User: The target is an AP2-like integrase N-terminal domain-containing protein from Bacillota. How does the starting minibinder sit on it?

Target: MSAYKDKTQGTWYVSFRYVDWTGKKTQKLKRGFKTKKEALNYEKEFIRKTAADMKMEMNSFIQIYFE

Starting design: SSKEIDRMMYDATSAFSDALERFNRALGEPFPDIEKADRILRDLEILKAQIQVLLAQMSPEDREEEERLAKELISSFEESKAAFAAIKARRAQ

Modelled complex:
Amino acid sequence: MSAYKDKTQGTWYVSFRYVDWTGKKTQKLKRGFKTKKEALNYEKEFIRKTAADMKMEMNSFIQIYFE
Amino acid sequence: SSKEIDRMMYDATSAFSDALERFNRALGEPFPDIEKADRILRDLEILKAQIQVLLAQMSPEDREEEERLAKELISSFEESKAAFAAIKARRAQ
């Protein structure tokens, strides 16, 4: 679990490592969530979108090069 | 004020994370644009220096957590910076 309470703001943040579309591990920090659940949902959606971006970029490349 | 420092640190770490993402995307392109990557690299170095100055101004209570967050981001940046150096070295051959 990568969600933490921001004590001074009364908000939540996530700090996590993830594998980007090139297969490289990198770090993401996102702050300012009202609830812990929202922060954790952001992490899940971010990882899902990163995988979707890889698929979308592959499709765009195919469309450009095989028309 | 303490609130100002907290806000500046919030903004700087958020900007650093966003720029790191842009840097990694630029490095992952089939034929990376070296000049573009260099510009993002310079932005990240400026933000790193800013973060370090802000950490020195924070109260001890807040500094420990913010330092950990900064170290995680900066460590990831240093890994990407090494990857970029390798790309530049290969292009020079």

Model: Every structure and outcome here is computed, with nothing measured in a lab. The binder lays helices 1 and 3 across the target's strands. On helix 1, D18 and E21 form salt bridges with target K28, S17 hydrogen-bonds to the backbone of target L29, and Y10 and T13 meet target R31. Helix 3 covers target Y13, S15, Q27 and L29. This design is the first reference, the running best against which a variant is judged.

User: What do the binder substitutions S14Q, L27Y and A83N do?

Model: Together they are predicted to be helpful, and the variant becomes the reference. On helix 1, S14 only grazes target R31, whereas the longer Q14 hydrogen-bonds to the target backbone at L29 and R31 and rests against K30. Y27 and, on helix 3, N83 newly reach target T22 and K24 respectively. Glutamine's amide suits exposed strand backbone, but no substitution can be credited separately.

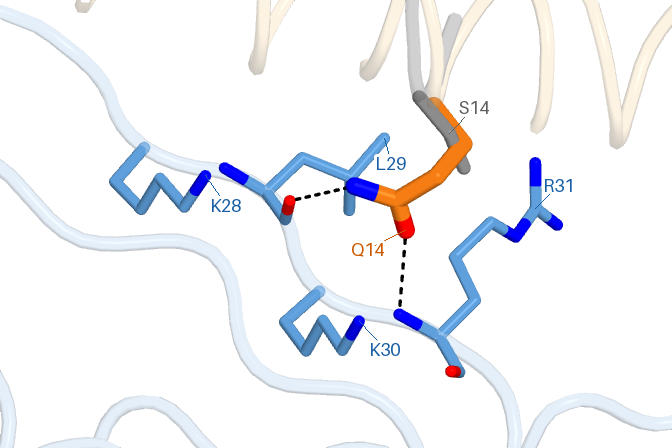
S14Q is shown with the old side chain in gray, the new in orange, and target K28, L29, K30 and R31 in blue. These views use one predicted model apiece and draw its polar contacts as dashes; a bond that most other predictions lack is treated as absent in the text.

User: What about D18S?

Model: It is predicted to be very harmful. D18 pairs with target K28, and with serine the binder has no reliable placement. A short, neutral side chain cannot form that salt bridge, which suggests the charge pairing matters.

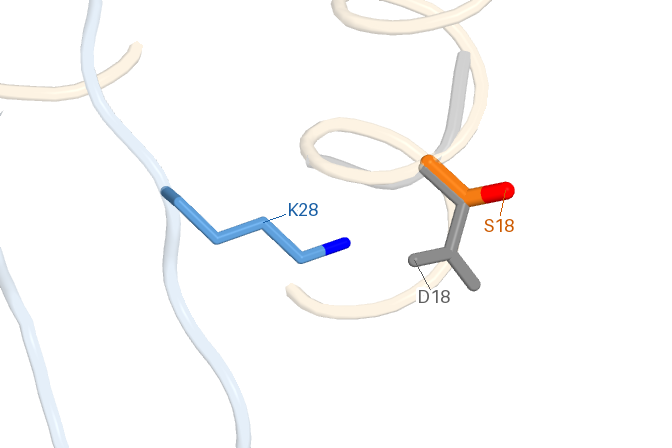
D18S is overlaid on the reference pose beside target K28.

User: And E21S with Y27F?

Model: This pair is predicted to be harmful. E21 bridges to target K28 and lies against F46, while S21 only brushes target Y18 and K28. F27, lacking the tyrosine hydroxyl, loses target T22, and binder N24 lets go of target D20. Either substitution could be responsible.

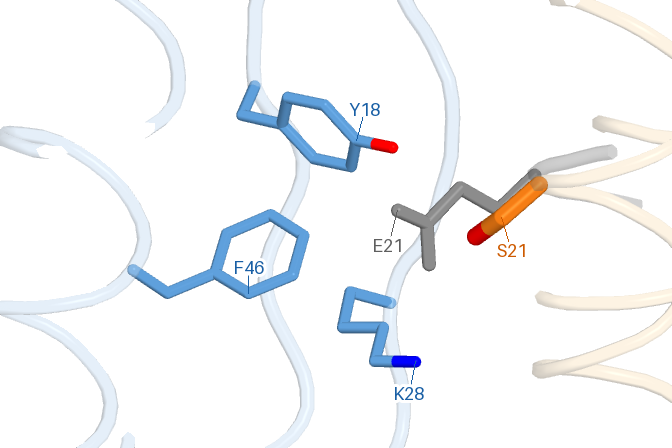
E21S appears with target Y18, K28 and F46.

User: How do Y10D, E21Y and L73R fare?

Model: They are predicted to be strongly harmful. In the reference, Y10 touches target Q9 and R31, E21 pairs with target K28, and L73 on helix 3 covers target Q27 and L29. The variant finds no convincing pose, so lost packing and lost charge pairing are only plausible causes.

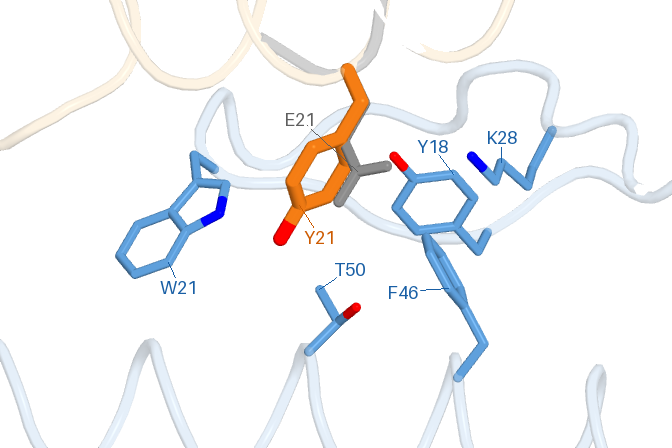
E21Y is superimposed on the reference pose near target Y18, W21, K28 and F46.

User: What happens with S17K and E21I?

Model: The prediction is that they are very harmful, leaving the binder's position uncertain. Small S17 sits against the backbone of target L29, where lysine may be too bulky, and isoleucine cannot replace the salt bridge from E21 to target K28.

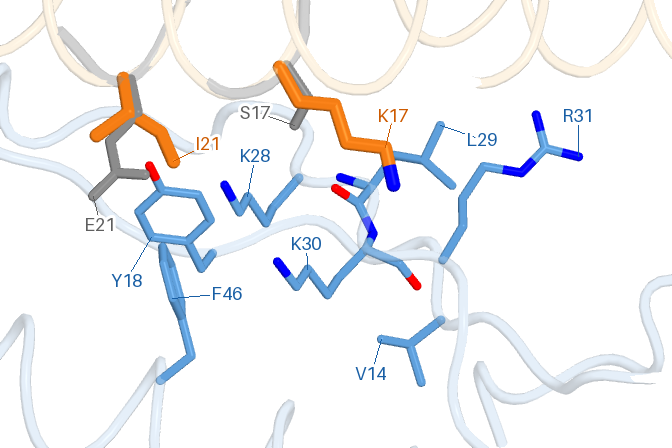
S17K and E21I are laid onto the reference pose by target K28, L29 and F46.

User: What does L73Y do alone?

Model: It is predicted to be harmful. Leucine contacts target Q27 and L29, but tyrosine keeps only L29, and binder F31 loses touch with target F61 elsewhere. The larger ring may fit this strand surface less well.

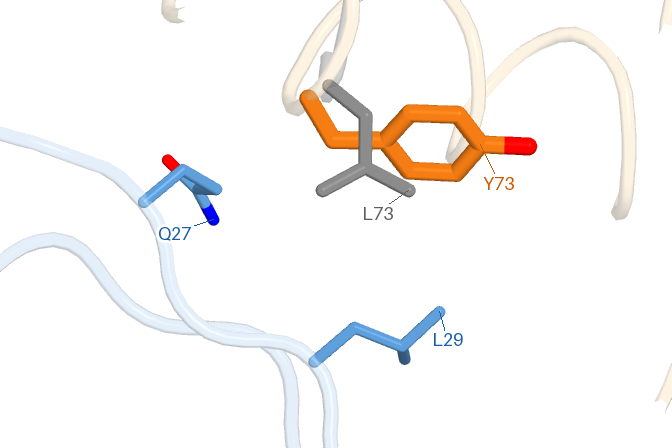
L73Y is drawn with target Q27 and L29.

User: How about Y10R, R25K and E72F?

Model: That combination is predicted to be very harmful. R10 still meets target Q9 and R31 and adds a hydrogen bond to T8. However, K25 keeps target W21 without arginine's salt bridge to E57, and F72 keeps target Q27 without glutamate's hydrogen bond to S15. These polar losses may outweigh the gain.

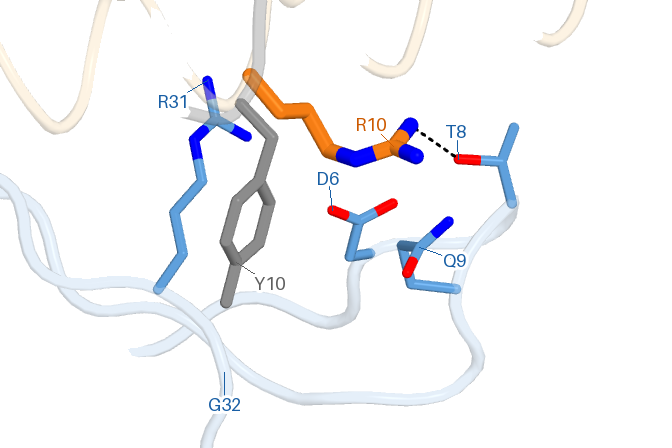
Y10R is shown among target T8, Q9 and R31.

User: What is the effect of E79P?

Model: It is predicted to be helpful, and it joins the reference. E79 on helix 3 forms a salt bridge with target R17, while proline makes no lasting contact. Nearby, binder S76 gains a hydrogen bond to target R17 and trades its hydrogen bond to target T26 for packing. Proline usually disturbs helices, so a local adjustment is possible, but the contacts do not clearly explain the gain.

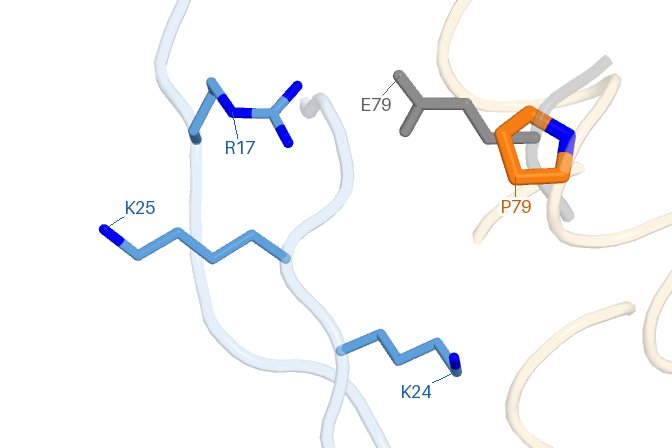
E79P appears beside target R17, K24 and K25.

User: And E29A, F31E and N83L?

Model: These are predicted to be harmless, with no real gain, so the reference stays. In the binder's loop, A29 keeps target W21 and removes a like-charge approach to E57, while E31 keeps target F61 but loses Y65. Position 83 goes from skimming target K24 to resting on T22. Gains and losses may cancel.

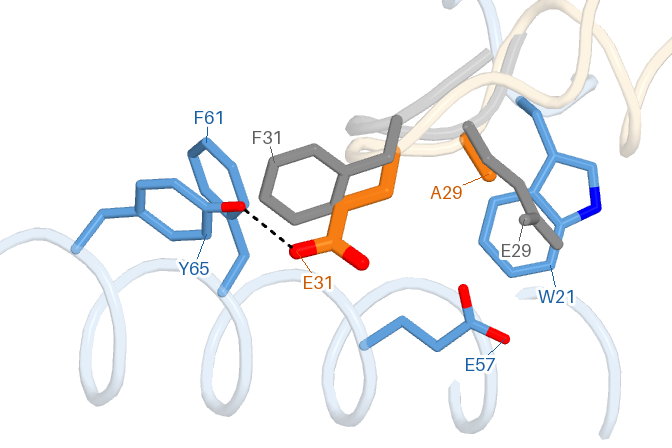
F31E and E29A are drawn with target W21, E57, F61 and Y65.

User: What does D6N do in the binder?

Model: It is predicted to be neutral and is not kept. The helix 1 aspartate leans on target T8, whereas asparagine only grazes T8 and Q9. The charge here seems dispensable.

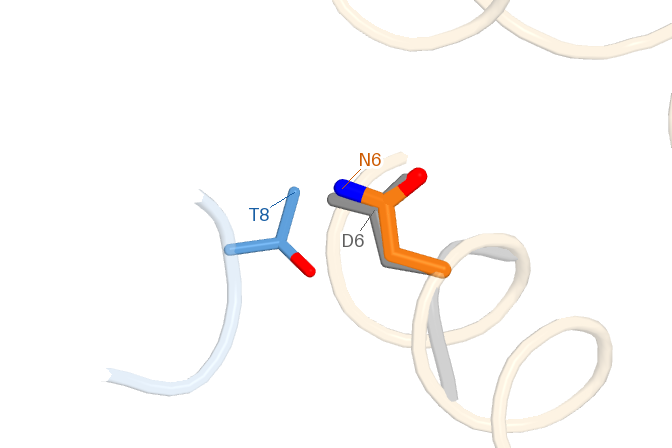
Binder D6N is shown next to target T8.

User: What about E21R with E65R?

Model: Reversing both charges is predicted to be severely harmful, and no dependable pose emerges. E21 pairs with target K28, which arginine would probably repel. E65 on helix 3 hydrogen-bonds to target Y13, so its replacement may contribute too.

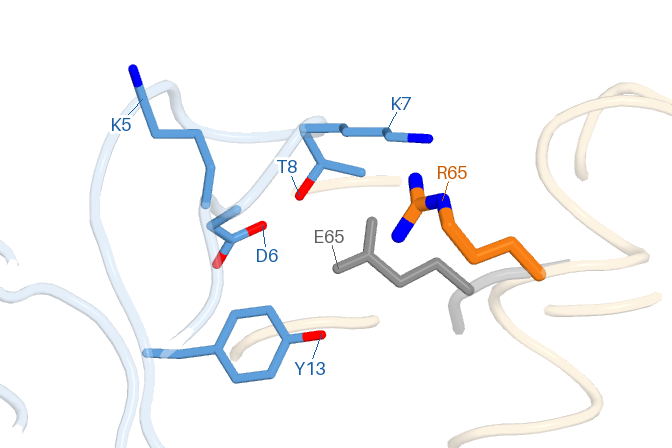
E65R is overlaid on the reference pose near target K5, K7 and Y13.

User: How do A26E and Q52Y turn out?

Model: They are predicted to be very harmful. Neither A26 on helix 1 nor Q52 on helix 2 steadily touches the target, yet the variant cannot be placed with confidence. The contacts do not explain this, though larger side chains might disturb the binder's own fold.

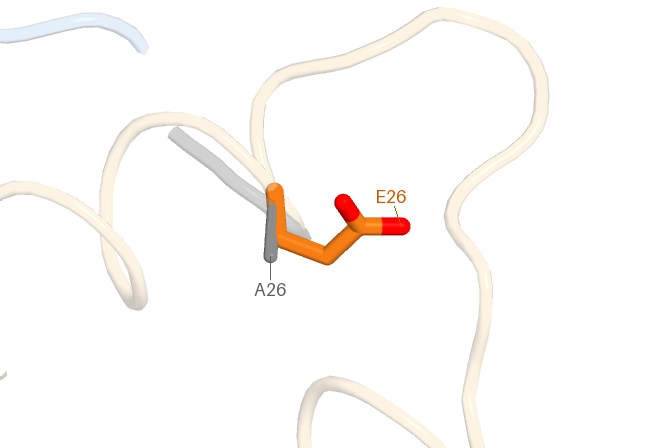
A26E is laid onto the reference pose, with no target residue close enough to draw.

User: And E72D?

Model: This substitution is predicted to be harmless, leaving the reference unchanged. The shorter aspartate stays against target Q27 but loses the hydrogen bond to S15. That bond appears optional, so its loss alone is unlikely to explain the earlier variant containing E72F.

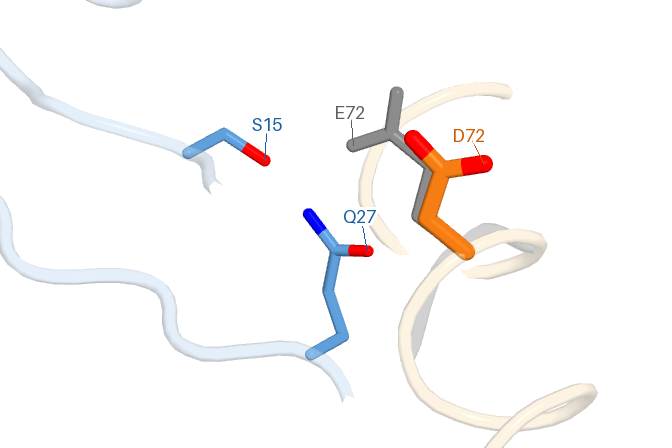
E72D appears with target S15 and Q27.

User: What comes of R25K with D62T?

Model: The pair is predicted to be neutral and is not carried forward. Lysine rests on target W21 as arginine does, and T62 on helix 3 preserves aspartate's contact with target T8. Binder F31 loses target Y65 at no evident cost.

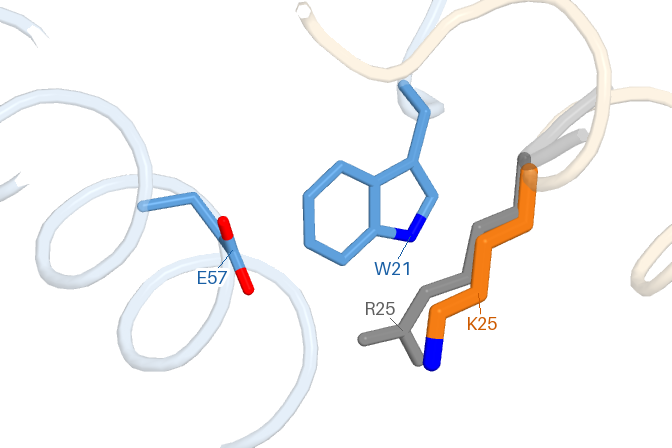
R25K is drawn beside target W21 and E57.

User: What about Y10A and D33S?

Model: They are predicted to be helpful, and both enter the reference. A10 still touches target Q9 and R31, though tyrosine's hydrogen bond to the target G32 backbone goes, and the backbone of binder D6 gains one to target Q9. Alanine may let helix 1 settle more comfortably. Loop position 33 has no stable target contact before or after, but an indirect contribution remains possible.

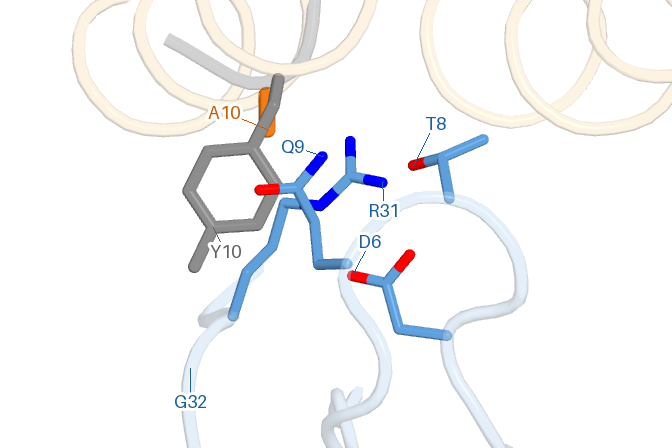
Y10A is shown with target Q9, R31 and G32.

User: How do Y27A, F31A and E66K fare?

Model: Together they are predicted to be very harmful, with no trustworthy pose. In the reference, Y27 touches target T22, F31 nestles against target F61, I64 and Y65, and E66 on helix 3 pairs with target R31 despite lying near target D6. Removing the rings probably costs hydrophobic packing, while lysine may repel target R31.

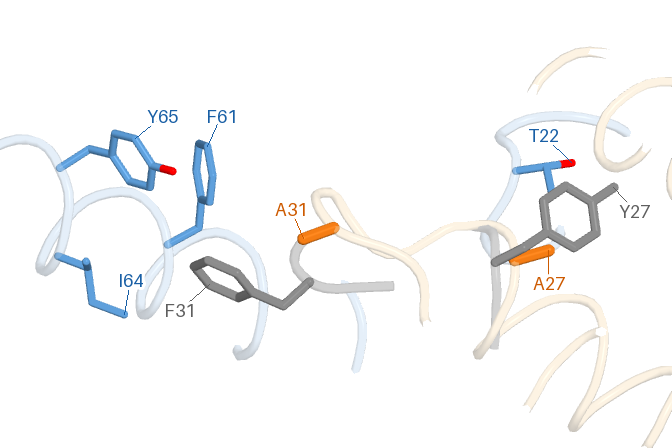
F31A and Y27A are superimposed on the reference pose by target T22, F61, I64 and Y65.

User: And R7T, A10Y and R25F?

Model: This variant is predicted to be strongly harmful. Position 7 only brushes target Q9 either way. Y10 regains its bond to the target G32 backbone, while the bond from binder D6 to target Q9 disappears. F25 keeps target W21 but cannot make the salt bridge to E57 that R25 has in this reference. Bulk at 10 and lost charge at 25 are both plausible causes.

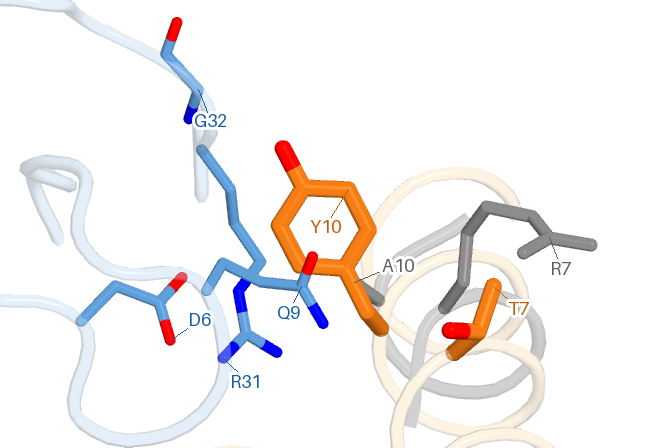
A10Y and R7T appear with target D6, Q9, R31 and G32.

User: Which design is best overall?

Model: It carries Y10A, S14Q, L27Y, D33S, E79P and A83N, and is predicted to be far better than the start, with a confidently modelled interface.

Final design: SSKEIDRMMADATQAFSDALERFNRAYGEPFPSIEKADRILRDLEILKAQIQVLLAQMSPEDREEEERLAKELISSFEPSKANFAAIKARRAQ

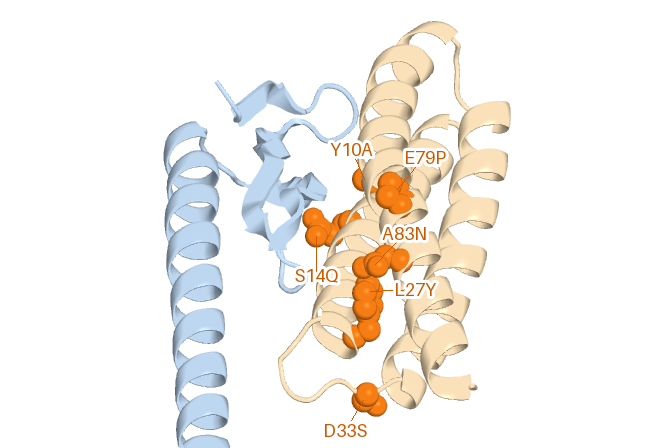
The whole final complex shows the target in pale blue, the binder in pale orange, and side chains that differ from the start as orange spheres.

User: What does this target want from a binder?

Model: The predictions favor acidic side chains at binder 18 and 21, facing target K28. The evidence is direct for D18, while every variant replacing E21 fares worse but carries other substitutions too. Beside them, the favored design uses glutamine at 14 and a small polar residue at 17 to hydrogen-bond to the target's strand backbone, with compact alanine at 10.

On helix 3, leucine at 73 is preferred to tyrosine against target Q27 and L29, and glutamates at 65 and 66 meet target Y13 and R31. Aromatic Y27 and F31 cover target T22 and the hydrophobic patch around F61, and a long basic residue at 25 lies on target W21. Apart from L73, these preferences rest on combined substitutions, and one variant tolerates F31E. Conservative changes at 6 and 72 are accepted, and proline is preferred to glutamate at 79.

The predictions argue against removing or reversing the charges facing target K28 and R31, adding bulk at 10, 17 or 73, and assuming that positions without target contacts, such as 26 and 52, are free to change.